# Nanobody swaps against a Shewanella XRE family regulator

The target, a DNA-binding XRE family transcriptional regulator from Shewanella: MSVGSVIKQRRIALNMKQEDVAETIGVTVQTYGKWENDKTEPKASQIAALSSLLNLPEKVICSGKYPENISDNPMQFMNKFGKLVHHVDDFSLVLTMYDFIEDEEGFYKALLKESELPKEHFEG

The starting nanobody: QVQLVESGGGLVQPRGSLRLSCAASGFTFSNYIMSWYRQAPGKEREMVSTIFIDPDITNYSDSVKGRFTISRDNAKNTVYLHMNSLKPEDTAVYYCNADNYLYNPWGQGTQVTVSS

In silico complex, binder last:
Amino acid sequence: MSVGSVIKQRRIALNMKQEDVAETIGVTVQTYGKWENDKTEPKASQIAALSSLLNLPEKVICSGKYPENISDNPMQFMNKFGKLVHHVDDFSLVLTMYDFIEDEEGFYKALLKESELPKEHFEG
Amino acid sequence: QVQLVESGGGLVQPRGSLRLSCAASGFTFSNYIMSWYRQAPGKEREMVSTIFIDPDITNYSDSVKGRFTISRDNAKNTVYLHMNSLKPEDTAVYYCNADNYLYNPWGQGTQVTVSS
């Protein structure tokens, strides 16, 4: 995907016309249209304005990688996860999850809080 | 748990007014773009109005511009749709929608009926 396609997909998802985005950002609709068609790219300050308007992280815009449609219900994700976990061994599951956890200590503490096990039991 | 609960629908006469409310819970309301959609019998669901993270930035479908006003109260986790000059063609189920580009929950809807 491209910078242009990412901002275009987001604009359409928000039911906005190109002229609505252009007006809010402070550019001509022709300038904005060139961004969507990958003829030119927005400047850094314009990416910040697009990020704020479209509620879309700057790194998503800059990378040109719009995330795949996330379920509008996290429980649907958890149902799929629960089904898959029966087909993955425990070591593979843990290693796979580890690669996607950004805050290991926070994740561990959250799970401990939800468990019935006391901190002393786990730590020592 | 994430919930969007619409209220304020009902039967109203043409040229009348109605205020819809959507109470949100289970997520950080101020981080979501909020929208109203509607679906009339036999028609596809259509966008009515959107209010952005900056509450001064709003968008309206052409069919409701000048008659409807969207607003939000982040302290109450609530979005409103003030509907004025109602017409029979505004008759529909109105749905509340939230969006943070990754998650897009919907309410169950509230019926608005405009009849003489």

Numbering runs sequentially along each chain, not by an antibody scheme. All structures and binding outcomes here come from computation, not measurement.

The site spans helices and loops. The binder's I33 rests on target L14 and N55, and its F52 on target M16 and L53. Binder D99 forms a salt bridge with target R10, while binder Y101 lies against target R10, L56, P57 and P67. Each mutant carries swaps in the binder and is compared with the parent, the best design so far.

## Y32T+I33Q+N59V

Would Y32T+I33Q+N59V hurt how the binder sticks? Yes, it is predicted to hurt badly, and no reliable pose emerges. In the parent, CDR1's Y32 grazes target N55, I33 covers target L14, and CDR2's N59 hydrogen-bonds to the backbone of target N15. Polar glutamine may suit the leucine poorly, and valine cannot make that bond.

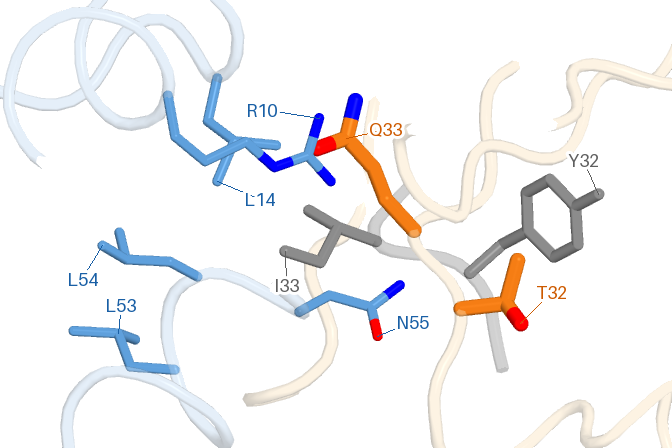
I33Q and Y32T near target R10, L14 and N55, with old side chains gray, new ones orange and target residues blue. The close-ups each come from a single predicted structure, whose polar contacts are dashed; the discussion ignores those that don't recur across predictions.

## F52W+I53L+P105L

What does F52W+I53L+P105L do to the interaction? It loosens it greatly in the prediction, leaving the binder's placement uncertain. Tryptophan may be too bulky for F52's place against target M16 and L53. However, the swaps at I53, on target N55, and P105, at the fringe of target D72, could contribute.

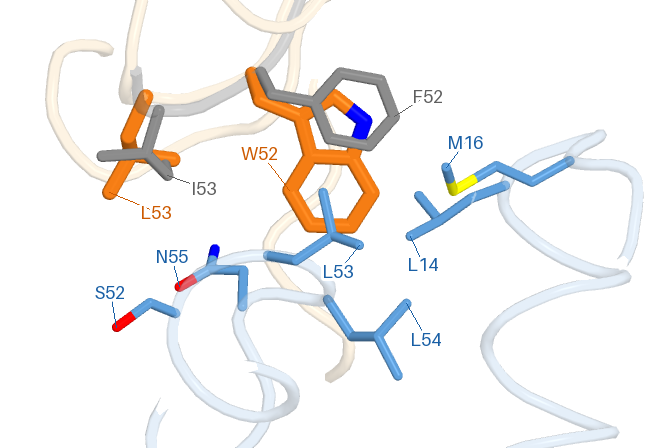
F52W and I53L, laid onto the parent's pose, near target M16, L53 and N55.

## F52V+Y103M

Does the F52V+Y103M mutant bind less or more avidly than the parent? Far less avidly, the model predicts, with no dependable docking. Valine shortens the side chain facing target M16 and L53, while methionine cannot make Y103's hydrogen bond to the backbone of target D72. Losing both aromatics may be too much for this parent.

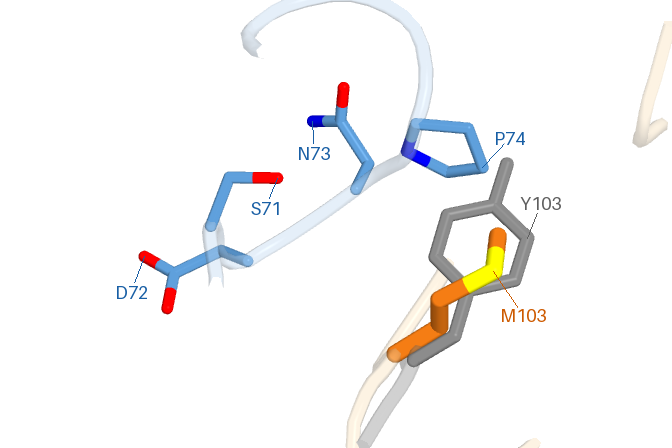
Y103M beside target S71, D72, N73 and P74.

## I53T+D99K

How does I53T+D99K affect recognition of the target? Predicted recognition suffers severely, and the complex is left unresolved. CDR3's D99 pairs with target R10, so lysine probably turns attraction into repulsion. Threonine also offers target N55 less surface than isoleucine.

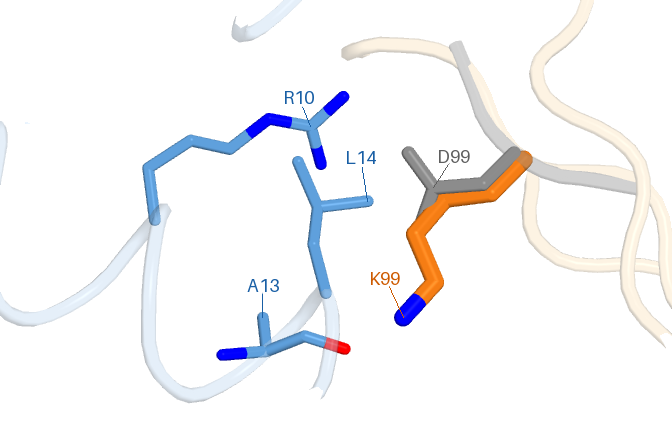
D99K, laid onto the parent's pose, near target R10, A13 and L14.

## D54N+D99R+N100S

Would D54N+D99R+N100S hurt binding? Yes, the predicted damage is large, with no trustworthy pose. In the parent, D54 has no steady partner and N100 only brushes target R10 and N55. The likeliest cause is again a positive charge at binder 99, facing target R10.

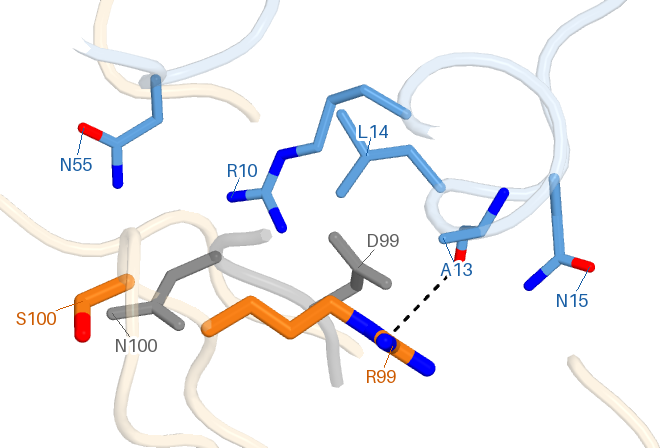
D99R and N100S near target R10, L14 and N55.

## I53L+N59F

What does I53L+N59F do to the interaction? Nothing notable; it is predicted to hold, and the parent stays. Binder L53 rests on target N55 as isoleucine did. F59 trades the hydrogen bond to target N15 for packing against target M16 and D20, and binder I57 reaches target T24. Gains and losses seem to cancel.

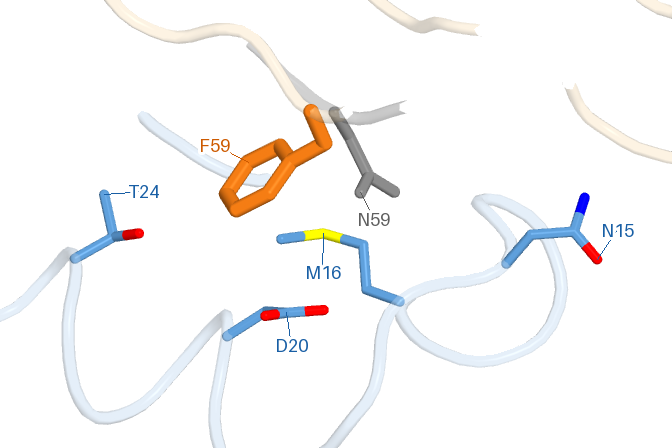
N59F among target N15, M16, D20 and T24.

## I53L+D54N+Y103M

Does I53L+D54N+Y103M bind less or more avidly? More avidly, by prediction, and this mutant becomes the parent. Binder L53 keeps the contact with target N55, and N54, like the aspartate before it, has no steady partner. M103 gives up tyrosine's hydrogen bond and packing, only skimming target D72. These contacts do not explain the gain.

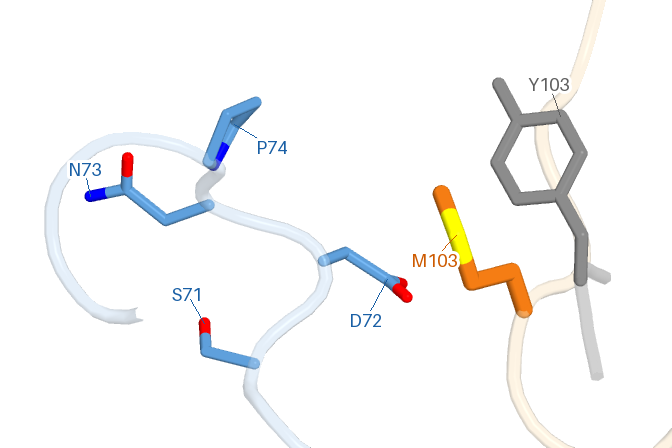
Y103M alongside target D72, N73 and P74.

## T28P+F52W+N59F

How does T28P+F52W+N59F affect recognition? It is expected to suffer heavily, and the model cannot place the binder with confidence. T28 has no steady target contact, though proline could reshape CDR1. Tryptophan at 52 and phenylalanine at 59 may crowd each other around target M16.

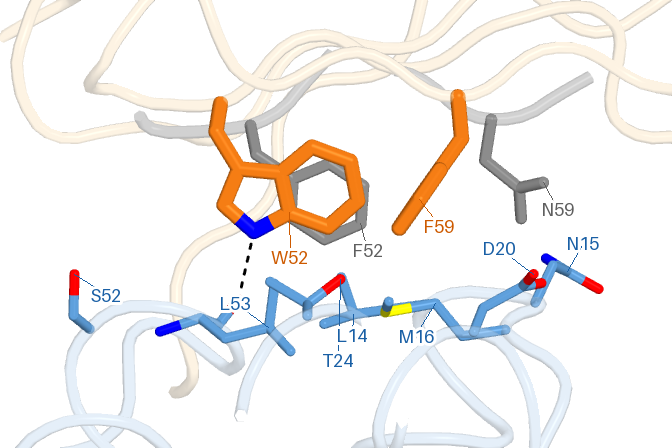
F52W and N59F near target M16, D20 and L53.

## F52V+N59F

Would F52V+N59F hurt binding? No, it should help, according to the model, and both swaps enter the parent. V52 lets go of target M16 but keeps target L53, while F59 exchanges the bond to target N15 for packing on target M16, D20 and L53. The pose shifts: binder I33 gains target L54, binder D99 gains target L14, and binder I57 moves from target L53 to T24.

The smaller residue plausibly makes room for the new ring. Each swap has appeared in a mutant that brought no gain, so context seems to matter.

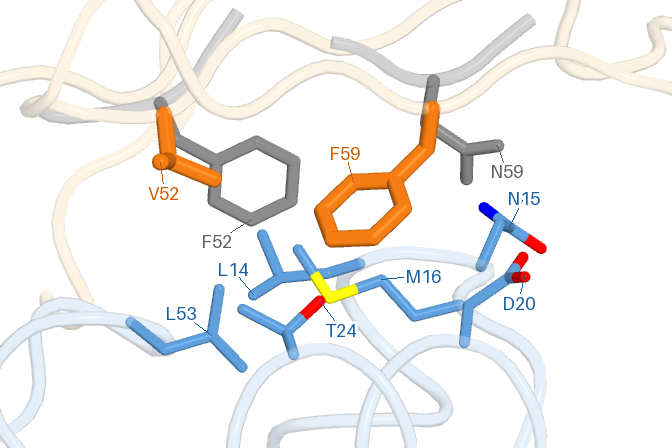
N59F and F52V against target M16, D20 and L53.

## I57M+M103Y

What does I57M+M103Y do to the interaction? It loosens it, the model suggests, so the parent stays. M57 still lies on target T24. In this parent M103 packs against target M75, which tyrosine scarcely reaches. That loss may matter, as may methionine's greater flexibility at 57.

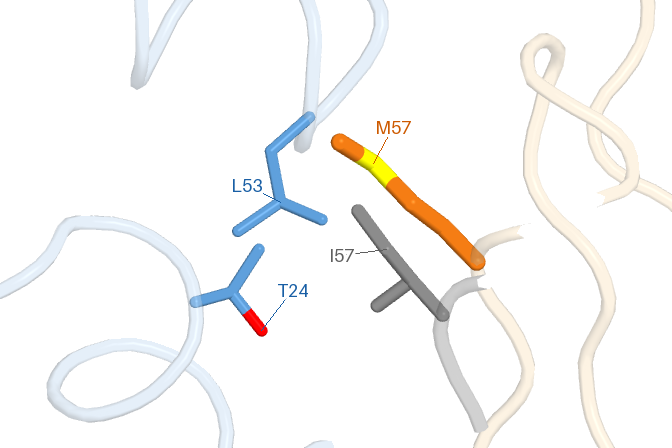
I57M near target T24 and L53.

## Y32E+Y101F

Does Y32E+Y101F bind less or more avidly? Much less avidly, in the prediction. E32 grazes target N55 as tyrosine did. F101 keeps target R10, L56 and P57 but exchanges target P67 for V60 and Y66. Binder L53 also loses target N55, and binder M103 loses target M75. The missing hydroxyl may reseat the ring, although the glutamate could be responsible too.

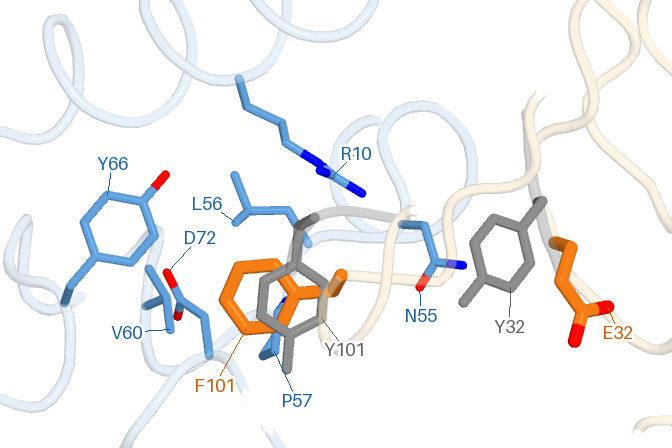
Y101F and Y32E near target R10, N55, P57, V60 and Y66.

## V52F+N100G

How does V52F+N100G affect recognition? Modelled recognition falls sharply. F52 regains target M16, but binder F59 loses target L53, binder I33 loses target L54, and the salt bridge from binder D62 to target K17 breaks. This fits rings at 52 and 59 competing for space. G100 also loses a faint touch on target R10 and may slacken CDR3.

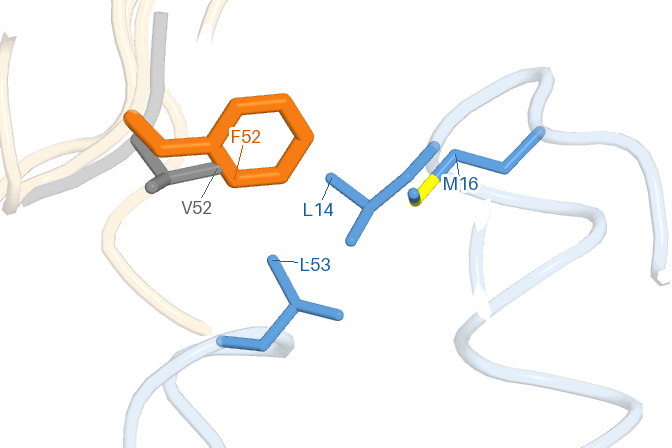
V52F facing target L14, M16 and L53.

## I57M+D99N+Y101R

Would I57M+D99N+Y101R hurt binding? Yes, severely by prediction, and no convincing complex forms. Asparagine removes the charge that pairs with target R10, while arginine replaces the ring on target L56, P57 and P67 with a positive group near R10. Both probably matter more than the swap facing target T24.

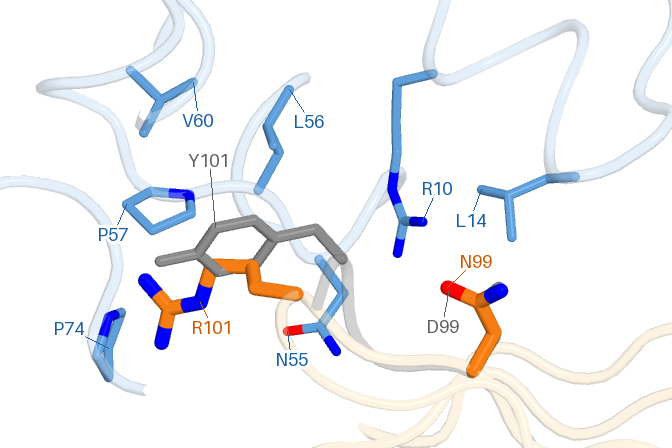
Y101R and D99N, laid onto the parent's pose, near target R10, L56 and P57.

## I33S+V52L

What does I33S+V52L do to the interaction? It is computed to loosen it a great deal. I33 covers target L14, L54 and N55, whereas serine just brushes L14. Binder L52 turns from target L53 to L14. Binder T50 gains a hydrogen bond to target N15, but binder I57, F59 and D99 each lose packing. The new bond apparently cannot replace the hydrophobic fit.

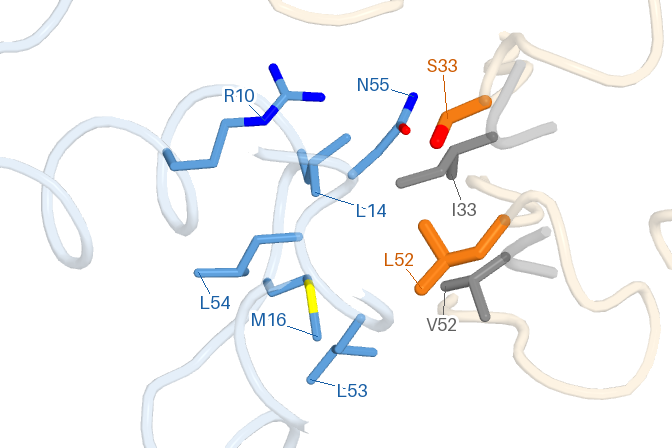
I33S and V52L near target L14, L53, L54 and N55.

## Y32S+L53Q

Does Y32S+L53Q bind less or more avidly? Far less avidly, the model says. S32 loses the light touch on target N55, and binder Q53 hydrogen-bonds to that residue instead of packing on it. The pose shifts, and binder Y101, L102 and M103 lose target R10, P74 and M75 respectively. That disturbance of CDR3 probably outweighs the bond.

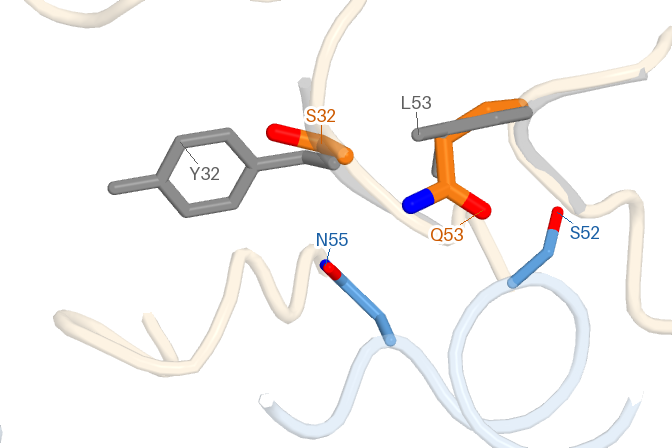
L53Q and Y32S near target S52 and N55, with the old binder laid onto the new pose.

## N31D+T50I

How does N31D+T50I affect recognition? Predicted recognition improves, making this the new parent. D31 preserves the backbone hydrogen bond to target N55. T50 hardly reaches target L14 and M16, but isoleucine packs against M16, plausibly filling out the hydrophobic patch. The gain comes although binder L102 and M103 lose target P74 and M75, and neither swap is tested alone.

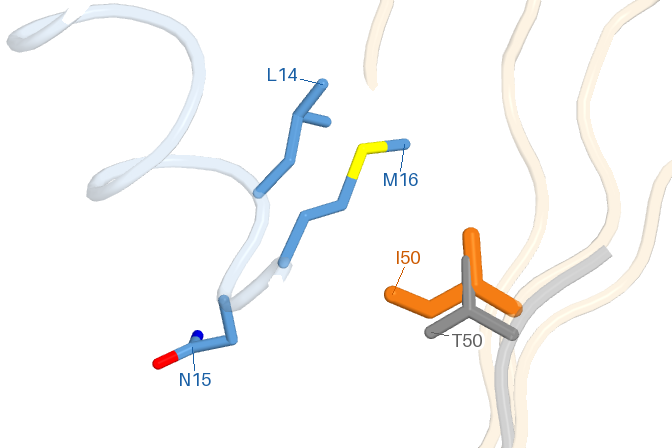
T50I beside target L14, N15 and M16.

## D99N+Y101D

Would D99N+Y101D hurt binding? Yes, a large loss is predicted, with the pose left in doubt. The negative charge moves from binder 99 to 101, which evidently does not substitute for the salt bridge to target R10. Aspartate is also a poor chemical match for target L56, P57 and P67.

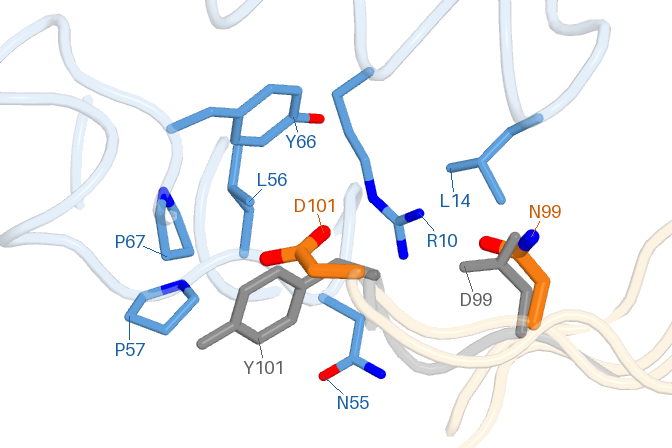
Y101D and D99N, laid onto the parent's pose, near target R10, L56, P57 and P67.

## L53E+F59A+Y101H

What does L53E+F59A+Y101H do to the interaction? It loosens it drastically in the model, and no credible pose remains. Glutamate puts a charge where leucine meets target N55, alanine removes the ring over target M16, D20 and L53, and histidine offers target L56 and P57 a smaller, more polar ring. Any of these could contribute.

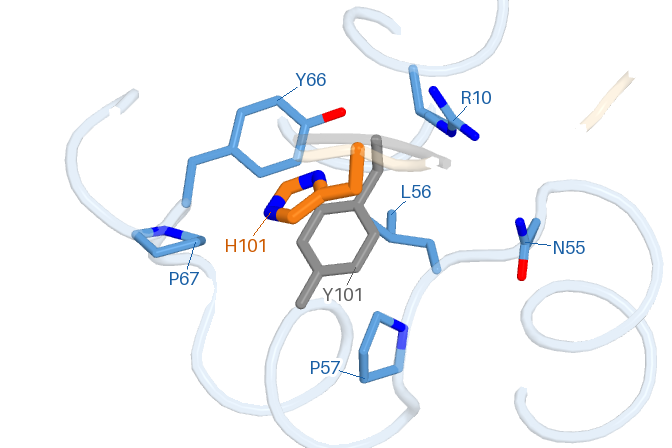
Y101H, laid onto the parent's pose, near target R10, L56, P57 and P67.

## The best design

The best design carries N31D+T50I+F52V+I53L+D54N+N59F+Y103M. It is predicted to bind far better than the start, with a confidently modelled interface.

Its sequence: QVQLVESGGGLVQPRGSLRLSCAASGFTFSDYIMSWYRQAPGKEREMVSIIVLNPDITFYSDSVKGRFTISRDNAKNTVYLHMNSLKPEDTAVYYCNADNYLMNPWGQGTQVTVSS

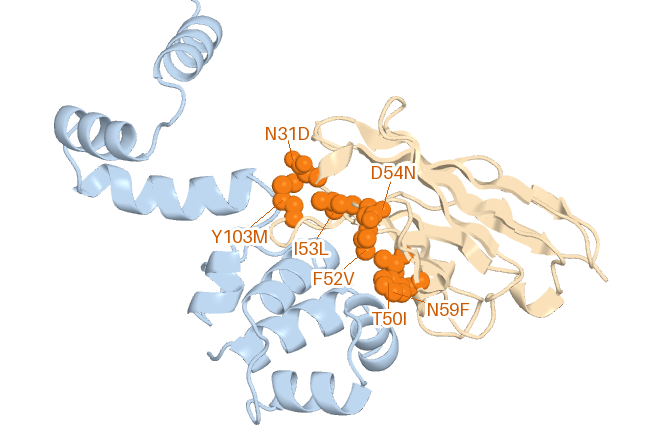
The whole final complex, target pale blue and binder pale orange, with side chains that differ from the start as orange spheres.

## What this target wants

The predictions favor a closely fitted hydrophobic surface over target L14, M16, L53 and L54, supplied by binder I33, I50, V52 and F59. With a ring at 59, small valine suits 52. Binder L53 against target N55 and I57 against target T24 extend the packing.

They also favor an acid at binder 99 for target R10, and tyrosine at 101 for target L56, P57 and P67. Polar contacts complete the interface: binder D31 makes a backbone hydrogen bond with target N55, framework Y37 bonds to target N15, and framework D62 pairs with target K17. Binder 103 needs no hydrogen bond in this setting, and methionine serves.

The predictions argue against removing or reversing the charge at binder 99, replacing Y101, polar residues at 33 or 53, and tryptophan at 52. Mutants altering Y32 or N100 also fare badly, despite those residues' slight contacts. Because swaps always come in groups, these preferences are inferences about combinations, not proof about any single residue.